Scientist: The target is a PqqD family protein from a Rhodospirillaceae bacterium.

Target sequence: MQHGRLLRNFAQKNQRFIVSEKKTYSRNPAVTETDIDDELFLVEPESEEVFYMDTVSAGLWRLLEEPASFQDIISVYSAAFPDSDSKQIENDLRKALDDLLERGLALE

Starting nanobody, numbered sequentially along its chain: QVQLVESGGGLVQAEGSLRLSCLVSGDISIALELGWYRQAPGKQREFVARIGYRGSIKYADSVRGRFTISKDNSKKTLYLQMGSLQPEDTAVYYCRLNVFGTYWGQGTQVTVSS

Co-folded model of the target and the binder:
């Protein structure tokens, strides 16, 4: 790359070139929820499949009432469980979020 | 351990108003959901209102326009302002908190006489 254009791009595009934009996730607005005996169930409208939300997934669903990044989700979970293994917690949240996305319950 | 204590219930005539309070023993700023539920005699407990993590609010259709939910993080208190009360609103009202677990208060009785 040319010297002058690299320096301009570094200064102007530092946020674009070096730092990835954080993805935000949200609920699929067509999904409905049902709370039975303190257990949370989600209904995907096209398939009419019913999904049980375990404790981690239920918390994630509640967090996603407003759009959130994975970093936001980790911050809330870390504040709620400060003594827990942070690496295992992050892995569990990643799997739970990926599951919601794969099933169409959450959106990018 | 989180504890929730409701207060403000009582006997009121139809068209009257009450304000319920729910004092939480823990920090409510990290609550994923705070809500009010009610159970009338012979009926299942039903949703009344909730505040989500970022402050979004939802009401049951039966109370929309008559009830207002709010909270004060510094006072660790959730409120339910109930107006235009009808006999059908007679129930035990429960406060609920979700973090990653679910916590309930013991309930406060609201009785609306005709």
């Amino acid at each position: 790359m040319q010297h002058g254009r690299l320096l301009r791009n570094f200064a102007q595009k530092n946020q674009r070139f070096i730092v990835s934009e954080k993805k935000t996730y949200s609920r699929n607005p067509a999904v409905t929820e049902t709370d039975i005996d303190d257990e949370l169930f989600l209904v995907e409208p096209e398939s009419e499949e019913v999904f049980y939300m375990d404790t981690v997934s239920a918390g994630l669903w509640r967090l996603l009432e407003e759009p959130a990044s994975f970093q936001d989700i980790i911050s809330v979970y870390s504040a709620a469980f400060p003594d827990s293994d942070s690496k295992q917690i992050e892995n569990d949240l990643r799997k739970a979020l990926d599951d919601l996305l794969e099933r169409g319950l959450a959106l990018e | 351990q989180v504890q929730l204590v409701e207060s403000g219930g009582g006997l009121v005539q139809a068209e009257g108003s009450l304000r319920l309070s729910c004092l939480v023993s823990g920090d409510i700023s990290i609550a994923l959901e705070l809500g009010w539920y009610r159970q009338a005699p012979g009926k299942q407990r039903e949703f009344v209102a909730r505040i989500g993590y970022r402050g979004s609010i939802k009401y049951a259709d039966s109370v929309r326009g008559r009830f207002t939910i709010s909270k004060d993080n510094s006072k660790k208190t959730l409120y339910l302002q109930m107006g235009s009360l009808q006999p059908e609103d007679t129930a035990v009202y429960y406060c609920r908190l979700n973090v990653f677990g679910t916590y309930w208060g013991q309930g406060t009785q609201v009785t609306v006489s005709s």

Every structure and binding outcome here is predicted rather than measured.

The first round is L32R+Y53W+T102K. The binder's L32 in CDR1 rests on the target's G59, R62 and L63, Y53 in CDR2 on L63 and V76, and T102 in CDR3 on D38. Is that a predicted gain, loss or neutral?

Colleague: A large predicted loss, with no reliable placement of the binder. Arginine beside the target's R62 could be repelled, but the changes can't be judged separately. The starting design remains the reference.

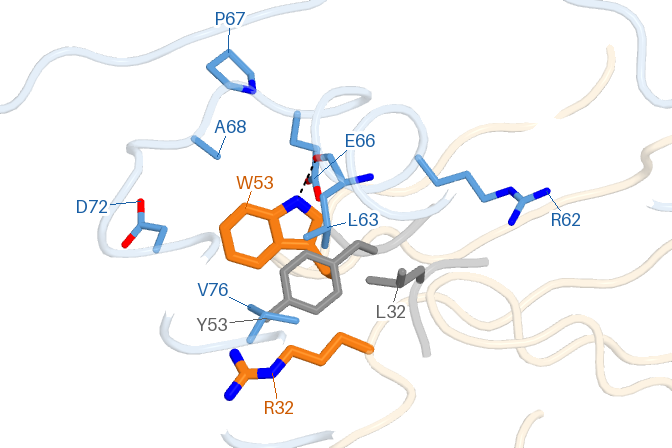
Y53W and L32R near the target's R62, L63 and V76, with old side chains gray, new ones orange and target residues blue. Here and below, any dashes link polar atoms that lie close in one sampled model; the text goes by what most predictions agree on, which may be fewer bonds.

Scientist: Next is S29N, in CDR1, where the serine has no lasting contact. Is the variant predicted to be tighter or looser?

Colleague: Neither; modelled affinity about matches the reference, which stays. The asparagine finds no partner either, though the binder's F100 picks up the target's T55.

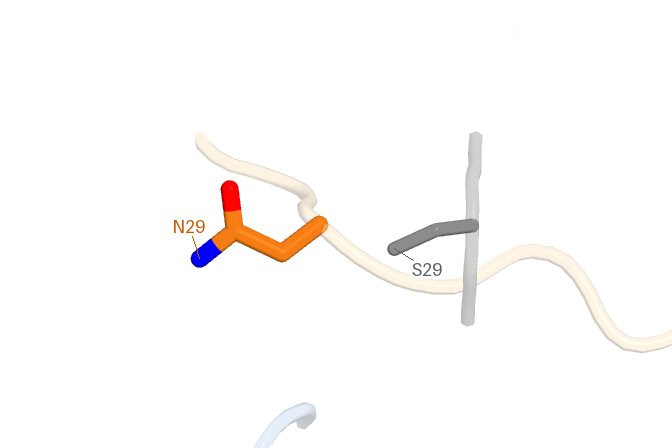
S29N, with the old binder laid onto the new pose and no target residue near enough to draw.

Scientist: In CDR2, R50 forms a salt bridge with the target's E65, S56 hydrogen-bonds to it, and Y53 covers L63 and V76. With R50K+Y53L+S56D, is predicted binding tightened or loosened?

Colleague: Greatly loosened, by the look of it, and no trustworthy pose emerges. Aspartate facing E65 would set acid against acid, which is one plausible cause.

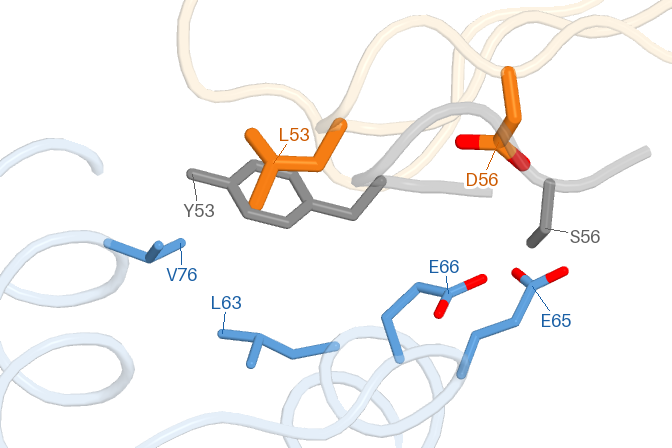
Y53L and S56D beside the target's L63, E65, E66 and V76.

Scientist: How would you label R50Y+G52K+F100K? R50 pairs with the target's E65, G52 grazes it, and F100 in CDR3 nestles among G59, Y77, A80 and F81.

Colleague: A heavy predicted loss, with the docking left uncertain. Giving up a salt bridge and putting a charge into a hydrophobic patch could each be costly.

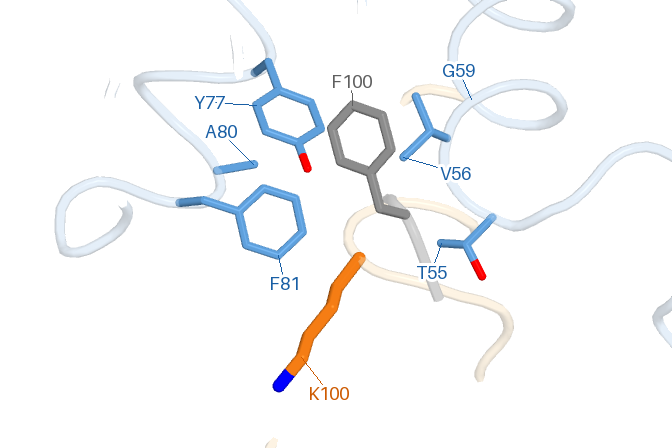
F100K, laid onto the earlier pose, among the target's G59, Y77, A80 and F81.

Scientist: S56I replaces the serine that hydrogen-bonds to the target's E65. Tighter or looser than the reference?

Colleague: Tighter, as predicted, and it becomes the reference. Isoleucine lies against E65 and E66, where a target helix gives way to a loop. Glutamate has a nonpolar stem, and covering that may be worth more than an exposed hydrogen bond.

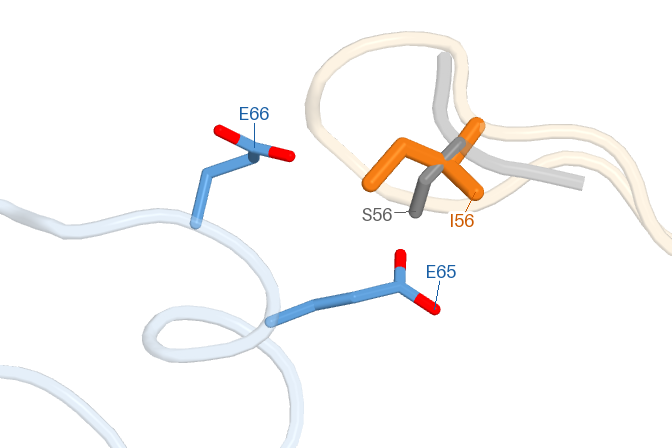
S56I next to the target's E65 and E66.

Scientist: What does G52E+K58N+T102K do to binding? The binder's G52 and K58 only brush the target's E65, and T102 leans on D38.

Colleague: It loosens it sharply in the prediction, leaving no credible complex. Lysine near D38 looks attractive, but the variant also adds an acid and removes a positive charge near E65, which may count for more.

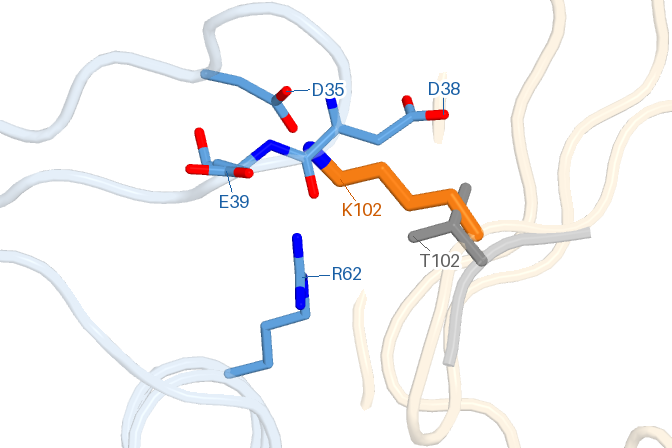
T102K, laid onto the earlier pose, near the target's D35, D38, E39 and R62.

Scientist: Now I30R+G52S+F100L. I30 in CDR1 touches the target's A79 and A80, G52 skims E65, and F100 contacts G59, V76, Y77 and F81. Gain, loss or neutral?

Colleague: A large computed loss, without a dependable pose. Arginine seems a poor partner for alanines, and leucine offers less surface than phenylalanine, though neither is isolated here.

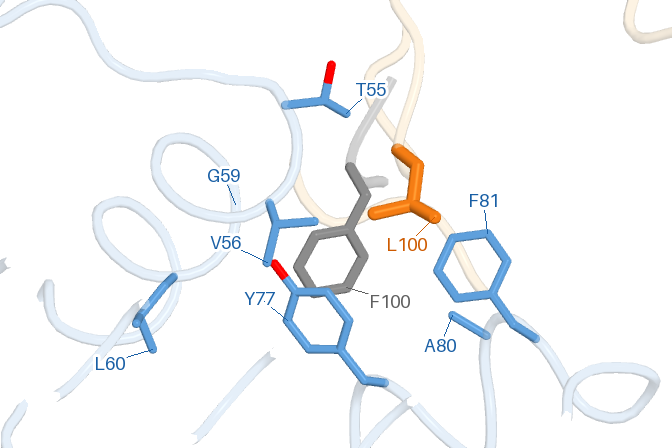
F100L among the target's G59, Y77, A80 and F81.

Scientist: G52Y+Y53H+F100A alters the glycine at the edge of the target's E65, the tyrosine on L63 and V76, and the phenylalanine against Y77 and F81. Is it a tighter or looser binder?

Colleague: Far looser, the prediction says, and its position is unresolved. Shrinking both aromatics probably strips away much of the hydrophobic contact, and tyrosine may not fit where glycine was.

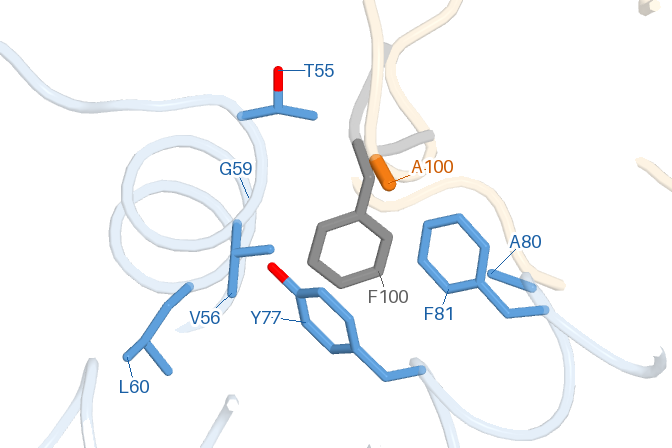
F100A facing the target's G59, Y77, A80 and F81.

Scientist: N98D+F100Y+T102N is all in CDR3. N98 lies against the target's R62, F100 in the patch around Y77 and F81, and T102 on D38. Is binding tightened or loosened?

Colleague: Much loosened, going by a prediction that settles on no clear arrangement. Burying tyrosine's hydroxyl could be costly, and aspartate near R62 doesn't rescue the combination.

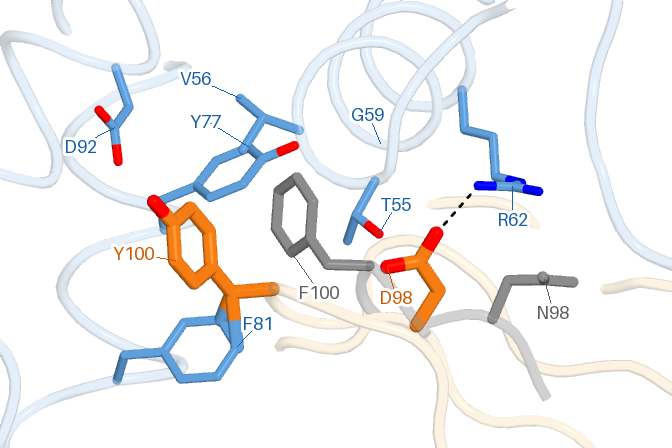
F100Y and N98D near the target's R62, Y77 and F81.

Scientist: What label does L32Y+Y53L+R54Y get? L32 meets the target's G59, R62 and L63, and Y53 meets L63 and V76. R54 lies along E66 and hydrogen-bonds to the P67 backbone.

Colleague: A severe predicted loss, with no convincing binding mode. Tyrosine at 32 might crowd the target helix, and replacing R54 removes a positive charge beside acidic E66.

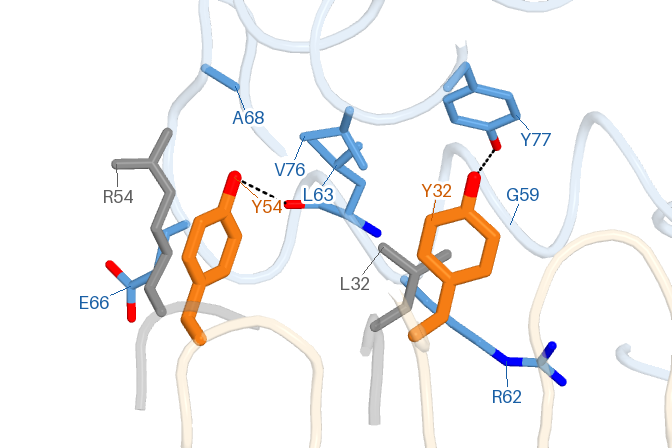
L32Y and R54Y near the target's G59, R62, L63 and E66.

Scientist: I30V trims the side chain touching the target's A79 and A80. Tighter or looser?

Colleague: Neither; predicted affinity is about level, so the reference keeps isoleucine. Valine reaches the same alanines, suggesting the extra carbon adds little.

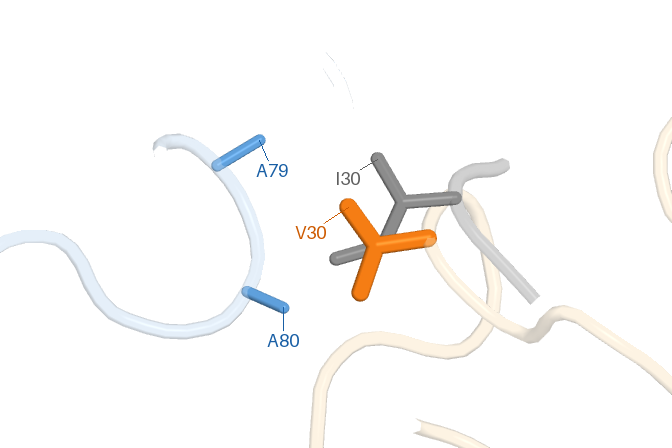
I30V against the target's A79 and A80.

Scientist: R50H+Y53M+R54T changes the salt bridge to the target's E65, the ring on L63 and V76, and the arginine along E66 and P67. Which way does binding move?

Colleague: It appears greatly loosened in the model. H50 has no stable partner. M53 keeps V76 but not L63, T54 touches E66, and both hydrogen-bond to E65. The binder's E33 presses on R62 and nears the target's own E33. The new hydrogen bonds apparently can't make up for losing the arginines and the ring.

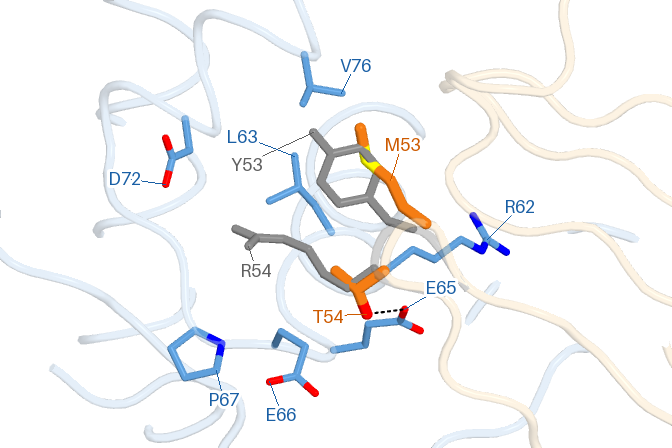
R54T and Y53M near the target's L63, E65, E66 and V76.

Scientist: V99N replaces a CDR3 valine resting on the target's A80. Gain, loss or neutral?

Colleague: Neutral in the prediction, so it isn't kept. N99 makes no consistent contact, and R96 loses a salt bridge to the target's D38. R54 gains a backbone hydrogen bond with E65, while the binder's E33 and R50 approach like charges. The valine's contact seems dispensable.

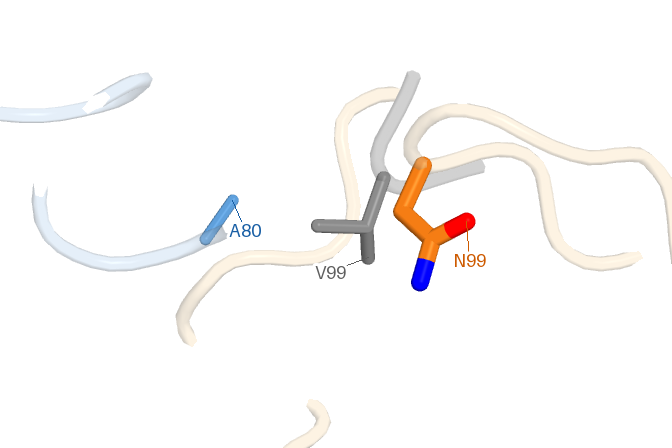
V99N beside the target's A80.

Scientist: Then comes I30V+I56A+V99N. I30 sits on the target's A79 and A80, I56 on E65 and E66, and V99 on A80. How does it compare with the reference?

Colleague: It's predicted to be tighter, and all three changes carry forward. V30 and A56 keep those contacts, while N99 has none that persists. R50 adds a salt bridge to the target's E33, though it nears R27. The binder's E33 approaches E65, and R96 lets go of D38. I30V and V99N were each neutral alone, which points to I56A or to the combination, but I56A has no test of its own.

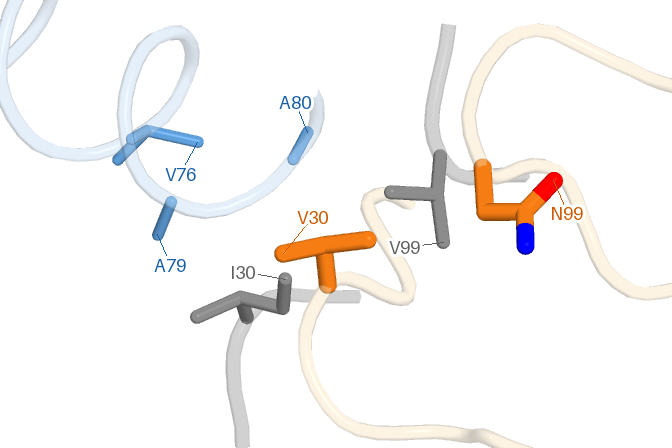
I30V and V99N near the target's V76, A79 and A80.

Scientist: With Y53R alone, replacing the ring on the target's L63 and V76, is binding tightened or loosened?

Colleague: Loosened, by the look of the prediction. Arginine only grazes V76 and no longer covers L63, and F100 slips off T55. These hydrophobic helix residues seem to prefer a broad ring to a flexible, charged chain.

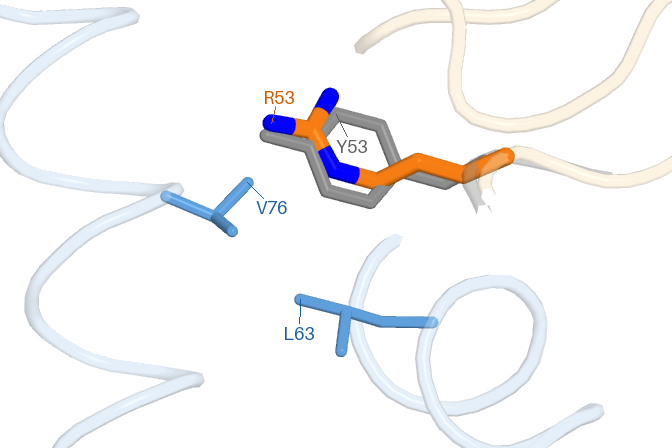
Y53R by the target's L63 and V76.

Scientist: Now L32M+R50V+N98G. L32 touches the target's G59, R62 and L63, R50 pairs with E33 and E65 near R27, and N98 lies on R62. What's the label?

Colleague: A large predicted loss, and the binder can't be placed with any certainty. Valine can't form R50's salt bridges, and glycine may leave CDR3 too flexible.

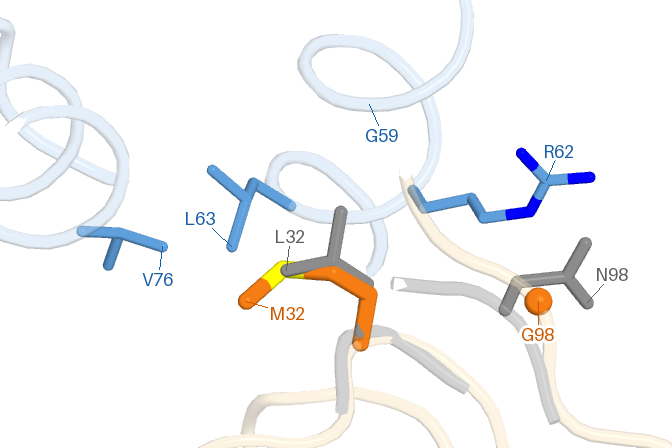
L32M and N98G, laid onto the earlier pose, near the target's G59, R62 and L63.

Scientist: Is E33F+N98V+F100S tighter or looser? The binder's E33 in CDR1 pairs with the target's R62 but sits near E65. N98 also touches R62, and F100 contacts T55, Y77, A80 and F81.

Colleague: Far looser by prediction, with no believable pose. Losing both the R62 salt bridge and the ring at 100 probably outweighs any relief of repulsion near E65.

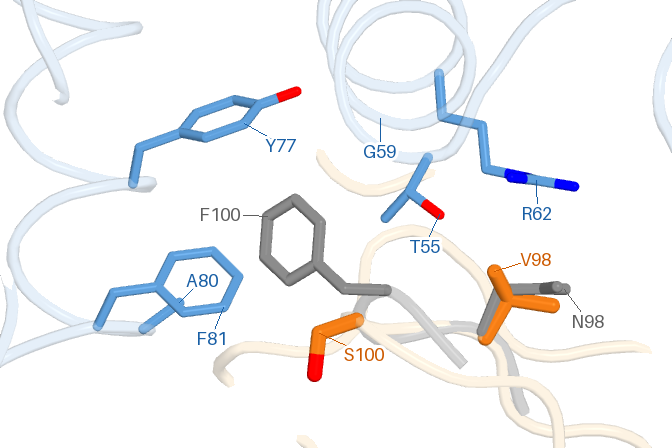
F100S and N98V, laid onto the earlier pose, near the target's R62, Y77 and F81.

Scientist: I28V+S29N+I57T changes two CDR1 residues and one in CDR2, none in regular contact with the target. What happens to binding?

Colleague: It's tightened in the prediction, and this becomes the reference. N29 hydrogen-bonds to the backbone of the target's A79, while V28 and T57 stay out of contact. A56 and N99 gain backbone hydrogen bonds with E66 and R62 respectively, and R96 regains D38 and moves away from R62. L32 loses R62 and L63. The loops may be settling differently, but S29N alone was neutral earlier, so no single change gets the credit.

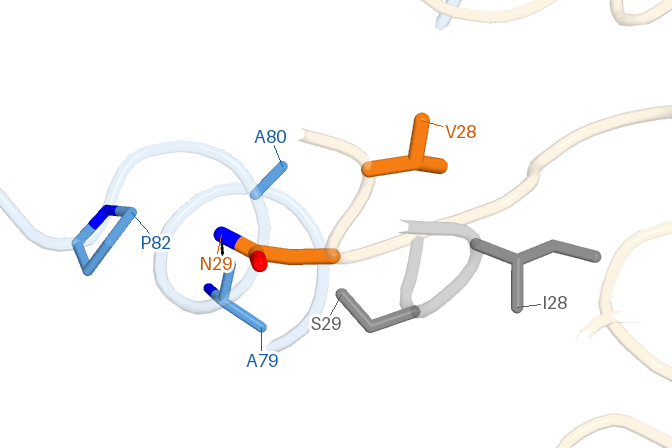
S29N and I28V near the target's A79, A80 and P82.

Scientist: F100L by itself replaces the ring against the target's T55, Y77, A80 and F81. Gain, loss or neutral?

Colleague: A predicted loss, so phenylalanine stays. Leucine keeps T55, Y77 and F81 but misses A80. The backbone hydrogen bonds of A56 and N99 disappear, and R96 leaves D38 and nears R62 again. The ring probably fills this patch better and steadies the wider interface.

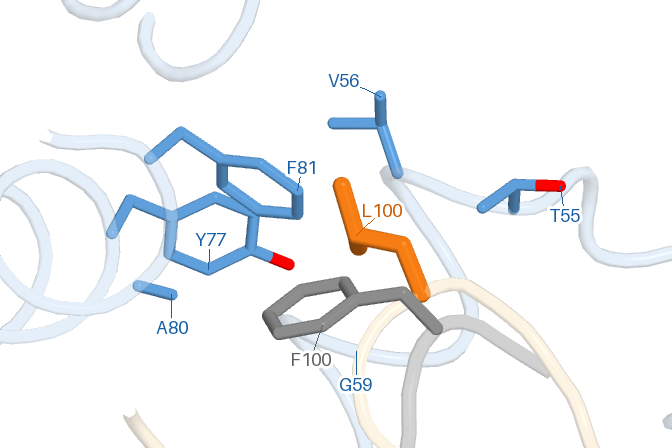
F100L near the target's T55, Y77, A80 and F81.

Scientist: Which design comes out best overall?

Colleague: The one carrying I28V+S29N+I30V+S56A+I57T+V99N relative to the start. It's predicted to bind far better than the starting nanobody, with a confidently modelled interface.

Final sequence: QVQLVESGGGLVQAEGSLRLSCLVSGDVNVALELGWYRQAPGKQREFVARIGYRGATKYADSVRGRFTISKDNSKKTLYLQMGSLQPEDTAVYYCRLNNFGTYWGQGTQVTVSS

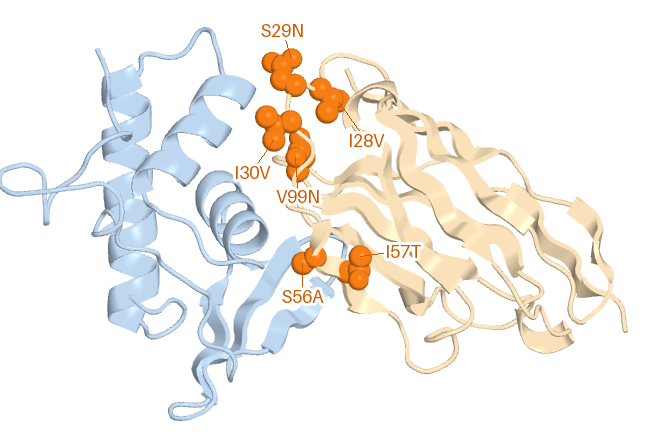
The whole final complex, with the target pale blue, the binder pale orange and side chains that differ from the start as orange spheres.

Scientist: So what does this target want from a binder?

Colleague: The predictions favor aromatic cover for its hydrophobic surface: the binder's F100 against the target's T55, Y77, A80 and F81, and Y53 on L63 and V76. Those have direct support, since leucine at 100 and arginine at 53 each weaken predicted binding alone.

Around them, they favor a nonpolar residue at 56, alanine or isoleucine, against the target's E65 and E66, and valine or isoleucine at 30 against A79 and A80. Asparagines at 29 and 99 join in backbone hydrogen bonds in the best design, though neither helps alone.

The best design also keeps arginines facing the target's acids: R50 with E33 and E65, R54 along E66, and R96 with D35 and D38. The binder's L32 rests on G59, N98 on R62, and T102 and framework W104 on D38. None of these is changed alone, so their individual worth is uncertain.

The predictions argue against shrinking or charging the aromatics and, more tentatively, against adding acids near E65 or replacing G52. Every round that changes several of the main contact residues at once fares far worse, so they favor holding that core and making modest changes around its edge.